Interviewer: The target is indole-3-glycerol-phosphate synthase from Nitrososphaerota, possibly a single domain of it: MMSKFVRTGLGIKRLVDNSFKAIDEGAYDTTAYSLTHDAISLRKAITLCLHAPLISEVKFSSPSQGRIRSKTTSSLVEIATTMIKSGAIGLSVLTQPYLFEGSIEYLTAIRKAVSAPLLMKDIIVSTIQIDAGKKAGADCILLIKTIFDQDLAEESMEKLAEYATNKGLQVLVEVHTEQEFGEVLNAKYPLIGINNRNLDNLQVDIATTERLLKNHDKGKSLIISESGIAKPADIQYLRKAGADAFLVGTSIMETGDIGAKVAELYNAL

The starting binder is a nanobody: QVQLQESGGGLVQAGGSLRLSCAASGSTVSSGFMTWYRQAPGKQREWVATMLPSGIKLYASSVEGRFTLSRDNAKNTVYLQMNSLKPEDTAVYYCNLLYRGREYWGQGTQVTVSS

Where does it sit?

Designer: On a site that ultimately spans target loop residues Thr31 to Leu35 and helical residues from Thr73 to Thr81 and Glu105 to Ala113. Numbering is sequential along each chain, with no antibody scheme. Every structure and binding effect here comes from computation, not experiment.

Interviewer: Take P53K, Y59F and N96L. Binder Pro53 rests on target Tyr33, Tyr59 grazes target Ser75 and Glu78, and Asn96 hydrogen-bonds to target Lys112. Does predicted affinity rise or fall?

Designer: It falls steeply, and no reliable pose emerges. Leucine cannot keep the bond to Lys112, which may matter, but three simultaneous swaps obscure the cause.

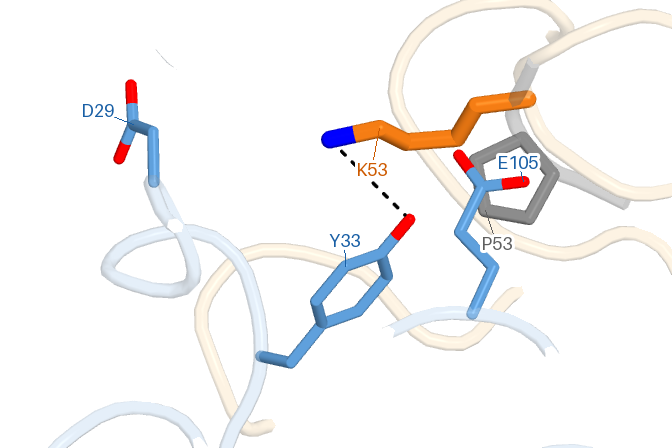
P53K near target Tyr33 and Glu105, with the old side chain gray, the new one orange and target residues blue. The close-ups each come from a single predicted structure, whose polar contacts are dashed; some don't hold up in repeat predictions, and the text doesn't count them.

Interviewer: In CDR3, Leu98 packs against target Leu35 and Lys112. Does L98N leave predicted affinity intact?

Designer: No, it drops sharply, with no dependable pose. The starting arrangement probably relies on that nonpolar contact, which a small amide replaces poorly.

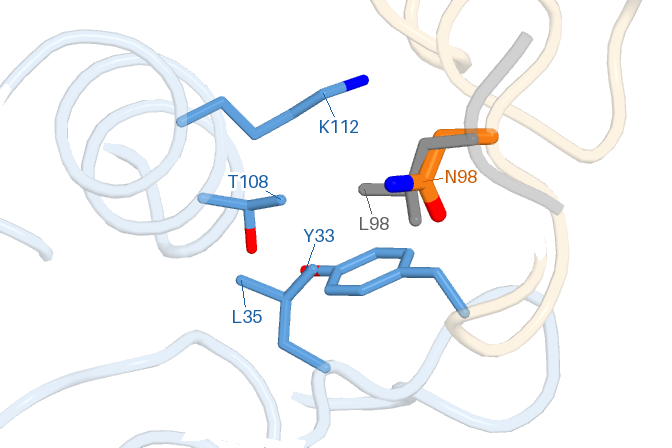
L98N beside target Leu35 and Lys112.

Interviewer: CDR2's Ile56 only brushes target Glu105 and Tyr106. True or false: I56N changes predicted binding very little.

Designer: False; it improves, and this mutant becomes the running best. Asn56 brushes the same pair, so contacts don't explain the gain, though an amide may suit a charged neighbor better.

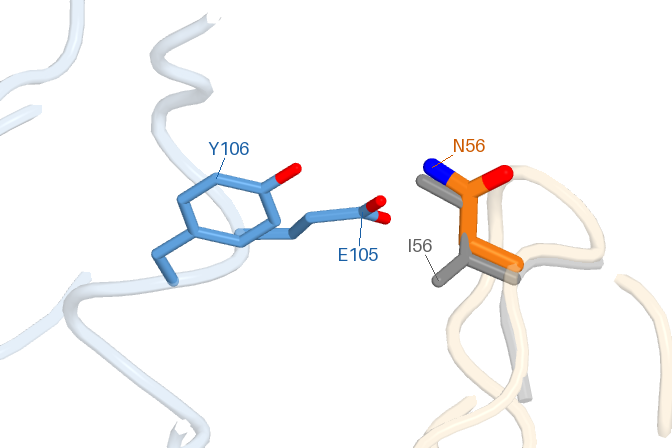
I56N near target Glu105 and Tyr106.

Interviewer: CDR1's Phe33 lies against target Tyr33, Glu105, Thr108 and Ala109. Claim: F33L is a better predicted binder than the running best. Agree?

Designer: Disagree; it is far worse, and its placement is uncertain. Leucine is hydrophobic too, but presumably cannot cover the same surface as a broad, flat ring.

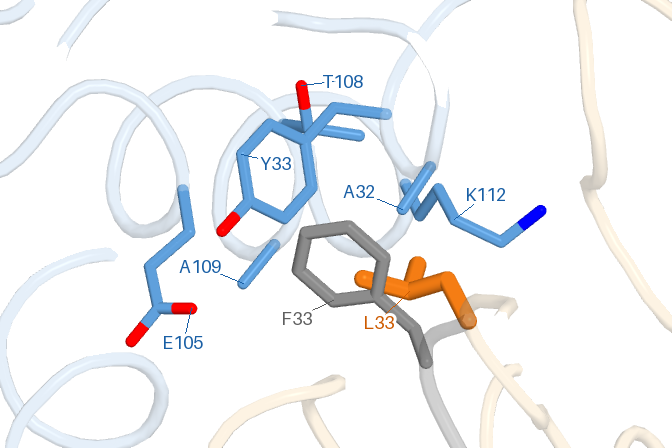
F33L among target Tyr33, Glu105, Thr108 and Ala109.

Interviewer: Binder Thr35 skims target Lys112, Asn96 hydrogen-bonds to it, and Leu58 packs against target Leu76. Verdict on T35Y, L58F and N96G together?

Designer: Predicted to be highly detrimental, without a trustworthy pose. Removing the Asn96 bond or crowding Lys112 with tyrosine could hurt, but no swap is isolated.

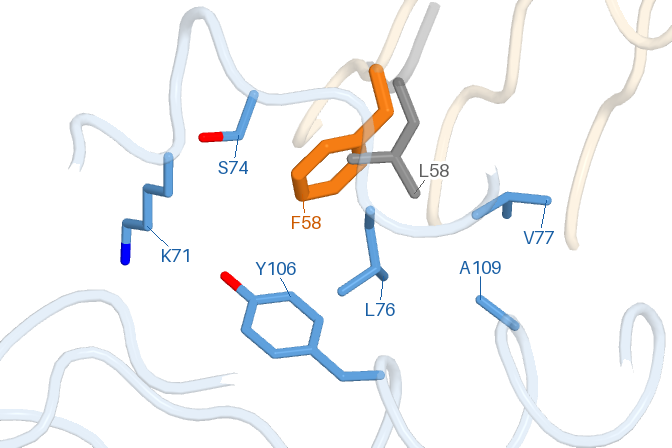
L58F near target Leu76, Val77 and Tyr106.

Interviewer: Now L52F, L58F and L98N. Binder Leu52 contacts target Glu105 and Tyr106, Leu58 meets target Leu76, and Leu98 meets target Leu35 and Lys112. Stronger or weaker in the prediction?

Designer: Stronger, so all three join the running best. The pose shifts. Phe52 packs against target Tyr33, Glu105 and Thr108, Phe58 covers target Leu76, Tyr106 and Ala109, and Asn98 hydrogen-bonds to the backbone of target Ser34. Binder Phe33 trades Glu105, Thr108 and Ala109 for Leu35 and Lys112, while framework Tyr37 gains a hydrogen bond to Lys112.

Interviewer: Yet L98N fares badly alone.

Designer: Its setting has changed. The new rings take over the helix surface, and Phe33 inherits Leu98's partners, plausibly freeing position 98 for a polar role. The credit belongs to the combination.

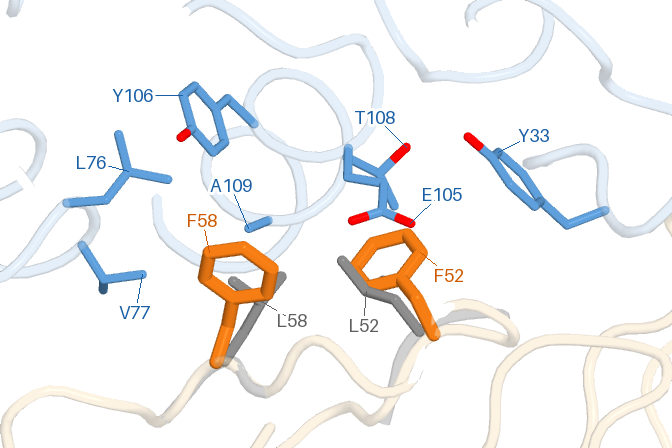
Overlay of L52F and L58F with target Tyr33, Leu76, Glu105, Tyr106 and Ala109.

Interviewer: Consider G32A, F58L and Y59R. Binder Gly32 and Tyr59 lightly touch target Ala32 and Val77 respectively, while Phe58 covers target Leu76, Tyr106 and Ala109. Is predicted affinity gained or lost?

Designer: Lost, heavily, and the pose is unresolved. Shrinking Phe58 could leave that hydrophobic patch underfilled, although the other swaps may contribute.

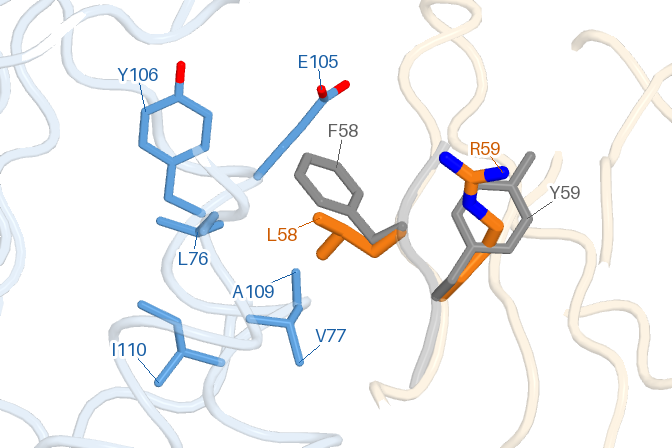
Overlay of F58L and Y59R with target Leu76, Val77, Tyr106 and Ala109.

Interviewer: Binder Phe52 sits against target Tyr33, Glu105 and Thr108. Does modelled affinity survive F52W?

Designer: No, it plunges, leaving no credible pose. Tryptophan is still aromatic, but its double ring may be too bulky between the target's loop and helix.

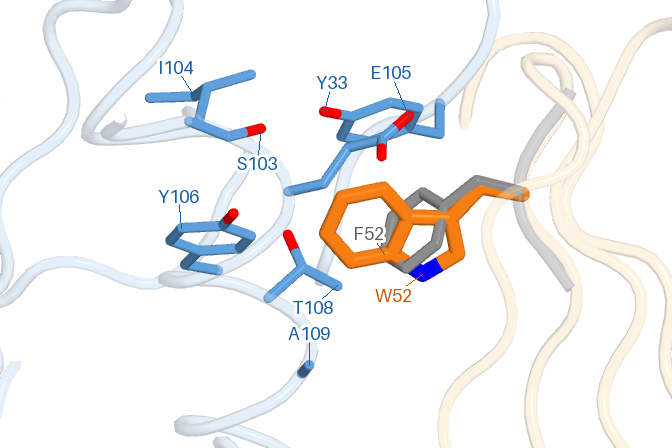
Overlay of F52W with target Tyr33, Glu105 and Thr108.

Interviewer: Binder Thr50 packs against target Lys112, while Pro53 and Tyr99 graze target Ala32. True or false: T50R, P53V and Y99F together hardly alter predicted binding.

Designer: False; it deteriorates badly, with no convincing placement. Arginine would bring bulk and positive charge next to Lys112, making it a suspect, though it is never tested alone.

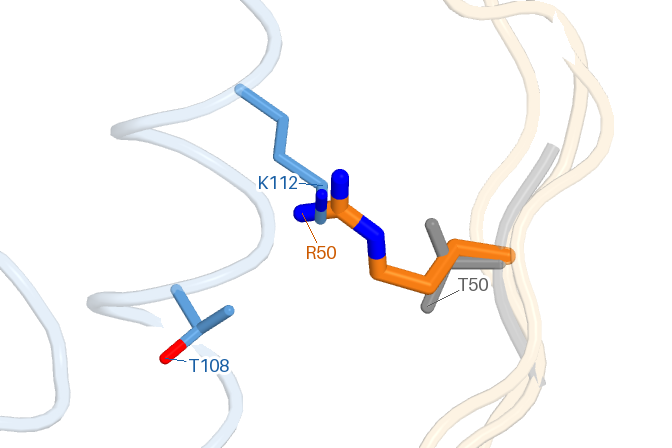
Overlay of T50R with target Thr108 and Lys112.

Interviewer: Binder Asn98 hydrogen-bonds to the backbone of target Ser34. Claim: N98W beats the running best in predicted binding. Agree?

Designer: Disagree; it is much worse. Trp98 packs against target Tyr33, Leu35, Thr108 and Lys112, but the pose shifts. Binder Phe33 leaves Leu35 and Lys112 for Glu105 and Thr108, framework Trp47 meets target Ser75, and Tyr37 loses its Lys112 bond. The added packing apparently cannot repay the lost hydrogen bonds and displaced ring.

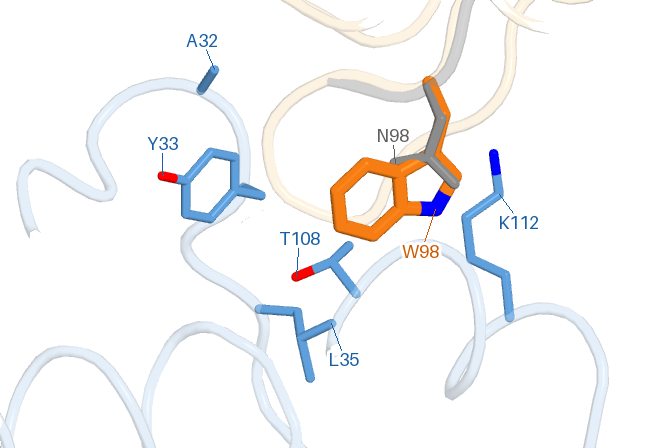
Overlay of N98W with target Tyr33, Leu35, Thr108 and Lys112.

Interviewer: In the running best, Asn56 now hydrogen-bonds to target Glu105. Verdict on N56I?

Designer: Strongly detrimental to predicted binding. Ile56 rests on target Thr73 instead, and its side chain has no donor for the carboxylate. Both directions of this swap favor asparagine, suggesting a polar residue belongs here.

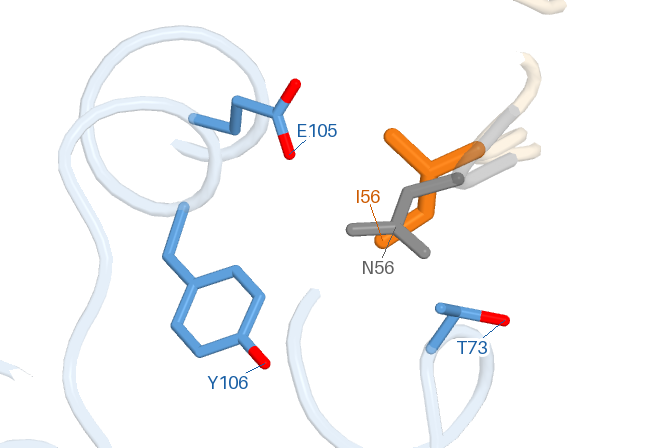
N56I near target Thr73 and Glu105.

Interviewer: What about F33I, N56P and N98L? Binder Phe33 packs against target Tyr33, Leu35 and Lys112, Asn56 bonds to target Glu105, and Asn98 to target Ser34. Stronger or weaker, as computed?

Designer: Far weaker, and no pose is dependable. An aromatic ring and both hydrogen-bonding amides disappear at once, so any or all could be responsible.

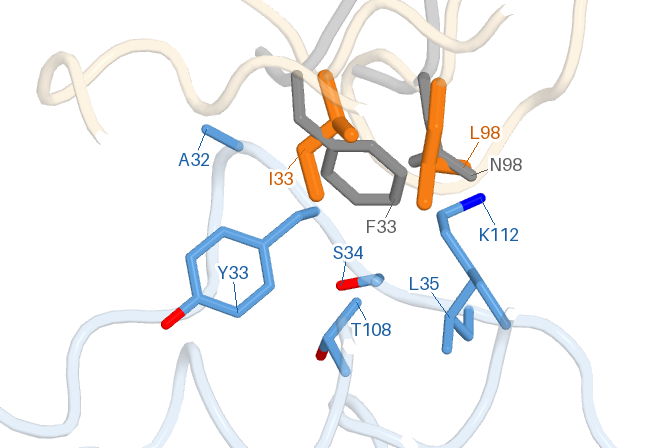
F33I and N98L near target Tyr33, Ser34, Leu35 and Lys112.

Interviewer: Take G32S, T35F and F52L. Binder Gly32 brushes target Ala32, Thr35 brushes target Lys112, and Phe52 contacts target Tyr33, Glu105 and Thr108. Does predicted affinity climb or fall?

Designer: It falls a long way, and the binder's position is unclear. Leucine may underfill the space Phe52 occupies in this pose, or the two enlarged CDR1 residues may crowd the interface.

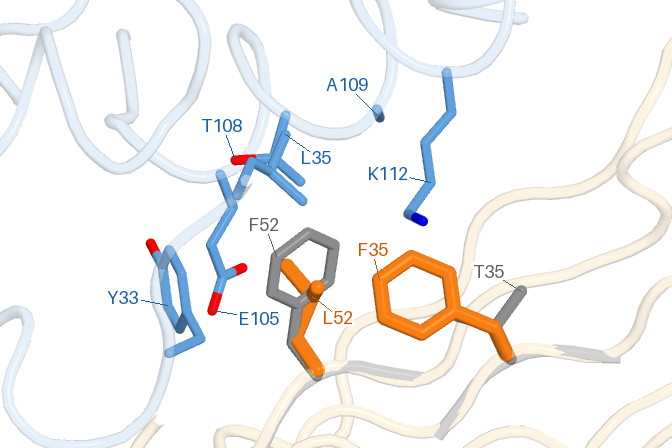
Overlay of F52L and T35F with target Tyr33, Glu105, Thr108 and Lys112.

Interviewer: Binder Phe58 covers target Leu76, Tyr106 and Ala109. Does F58H preserve predicted affinity?

Designer: No, it drops greatly. His58 keeps only the Ala109 packing. A smaller, more polar ring seems a poor match for this hydrophobic patch between helices.

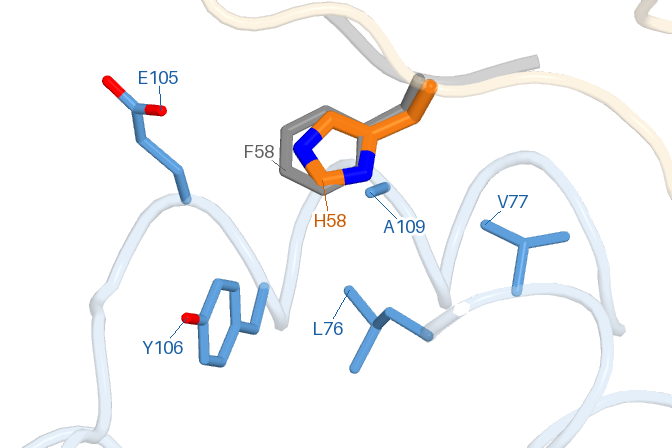
F58H near target Leu76, Tyr106 and Ala109.

Interviewer: CDR1's Ser31 makes only glancing contact with target Ala32. True or false: S31L makes little difference to predicted binding.

Designer: False; it improves, and Leu31 enters the running best. Its own contact stays marginal, but CDR3 changes its backbone hydrogen bonds: Tyr99 pairs with target Ala32, and Gly101 with target Thr31 and Ala32. Binder Arg100 loses its Ala32 bond, Phe33 leaves target Leu35, and Phe52 leaves target Tyr33. The benefit looks indirect, perhaps through how the binder's loops settle.

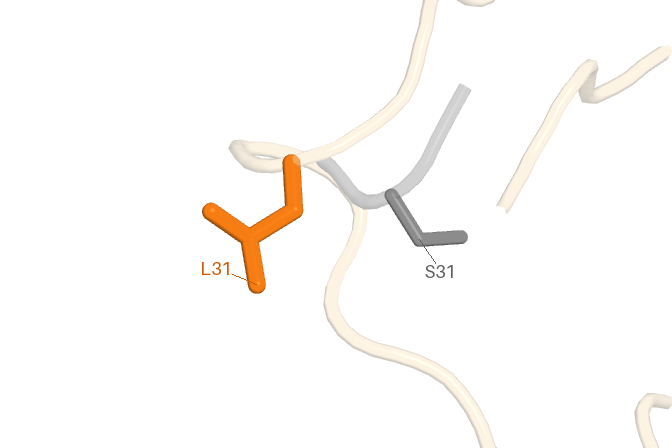
S31L, with no target residue close enough to be drawn.

Interviewer: Binder Phe52 packs against target Glu105 and Thr108, Lys57 has a backbone hydrogen bond to target Thr73, and Glu103 skims target Ser34. Claim: F52N, K57Y and E103R together improve predicted binding. Agree?

Designer: Disagree; it is far worse, with no reliable pose. Losing the Phe52 ring is a plausible cause, but the other swaps cannot be cleared.

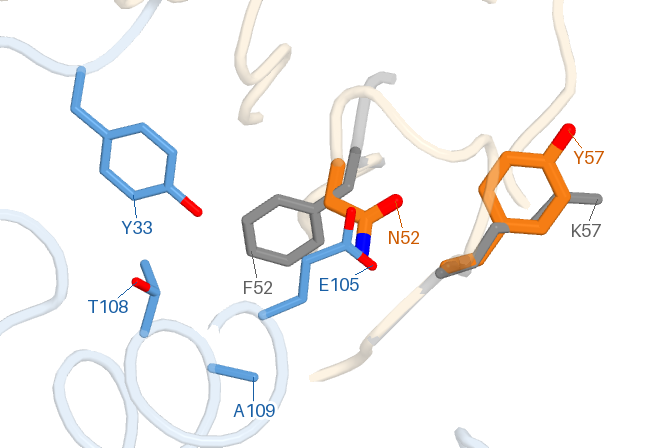
Overlay of F52N and K57Y with target Glu105 and Thr108.

Interviewer: Binder Gly101 pairs backbone to backbone with target Thr31 and Ala32. Verdict on G101L?

Designer: Very detrimental in the prediction. Leu101 keeps the Thr31 bond, but both it and binder Tyr99 lose their bonds to Ala32. Glycine's flexibility and lack of a side chain probably let the loops fit closely.

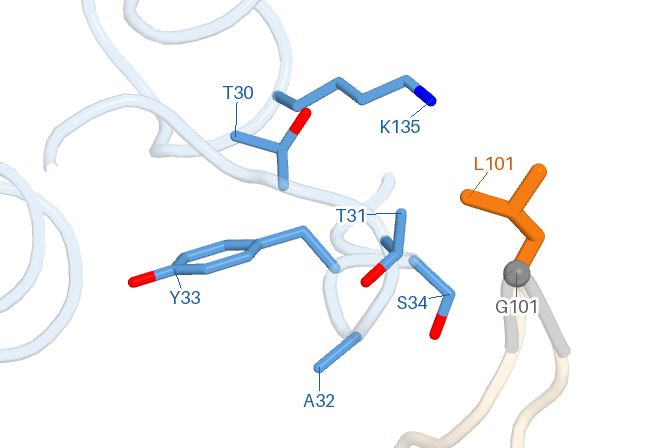
G101L beside target Thr31, Ala32 and Tyr33.

Interviewer: Which design comes out best overall?

Designer: The one carrying S31L, L52F, I56N, L58F and L98N. Its modelled interface is confident, and it is predicted to bind far better than the start.

Its sequence is: QVQLQESGGGLVQAGGSLRLSCAASGSTVSLGFMTWYRQAPGKQREWVATMFPSGNKFYASSVEGRFTLSRDNAKNTVYLQMNSLKPEDTAVYYCNLNYRGREYWGQGTQVTVSS

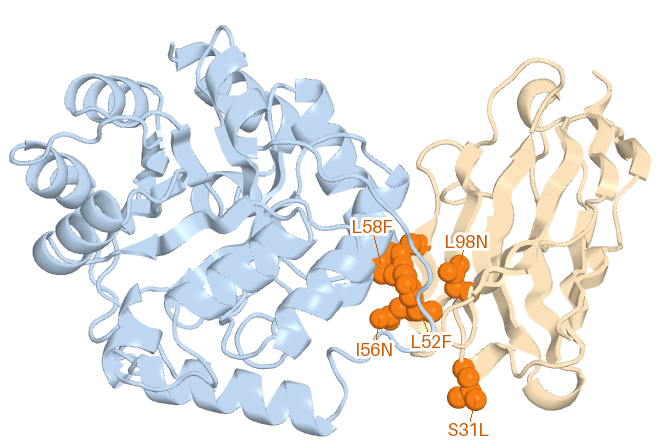
The whole final complex, with the target pale blue, the binder pale orange and side chains that differ from the start as orange spheres.

Interviewer: What does this target want from a binder?

Designer: The predictions favor well-fitted aromatic rings bordered by hydrogen bonds. Binder Phe58 covers target Thr73, Leu76, Val77, Tyr106 and Ala109, Phe52 lies on target Glu105 and Thr108, and Phe33 meets target Tyr33. Framework Trp47 adds packing against target Val77, Lys112 and Ala113.

Around these, they favor small polar side chains: Ser54 and Asn56 for target Glu105, and Asn98 for target Ser34, provided the rings support that pose. Binder Tyr37 bonds to target Lys112, Glu64 to target Ser74, and the Lys57 backbone to target Thr73, though none of these is tested alone. Glycine at 101 suits CDR3's backbone pairing with target Thr31 and Ala32, apparently helped by Leu31.

They disfavor leucine at 33, histidine at 58, isoleucine at 56, and extra bulk at 52, 98 or 101. Here, matching size and polarity appears to matter more than adding contact.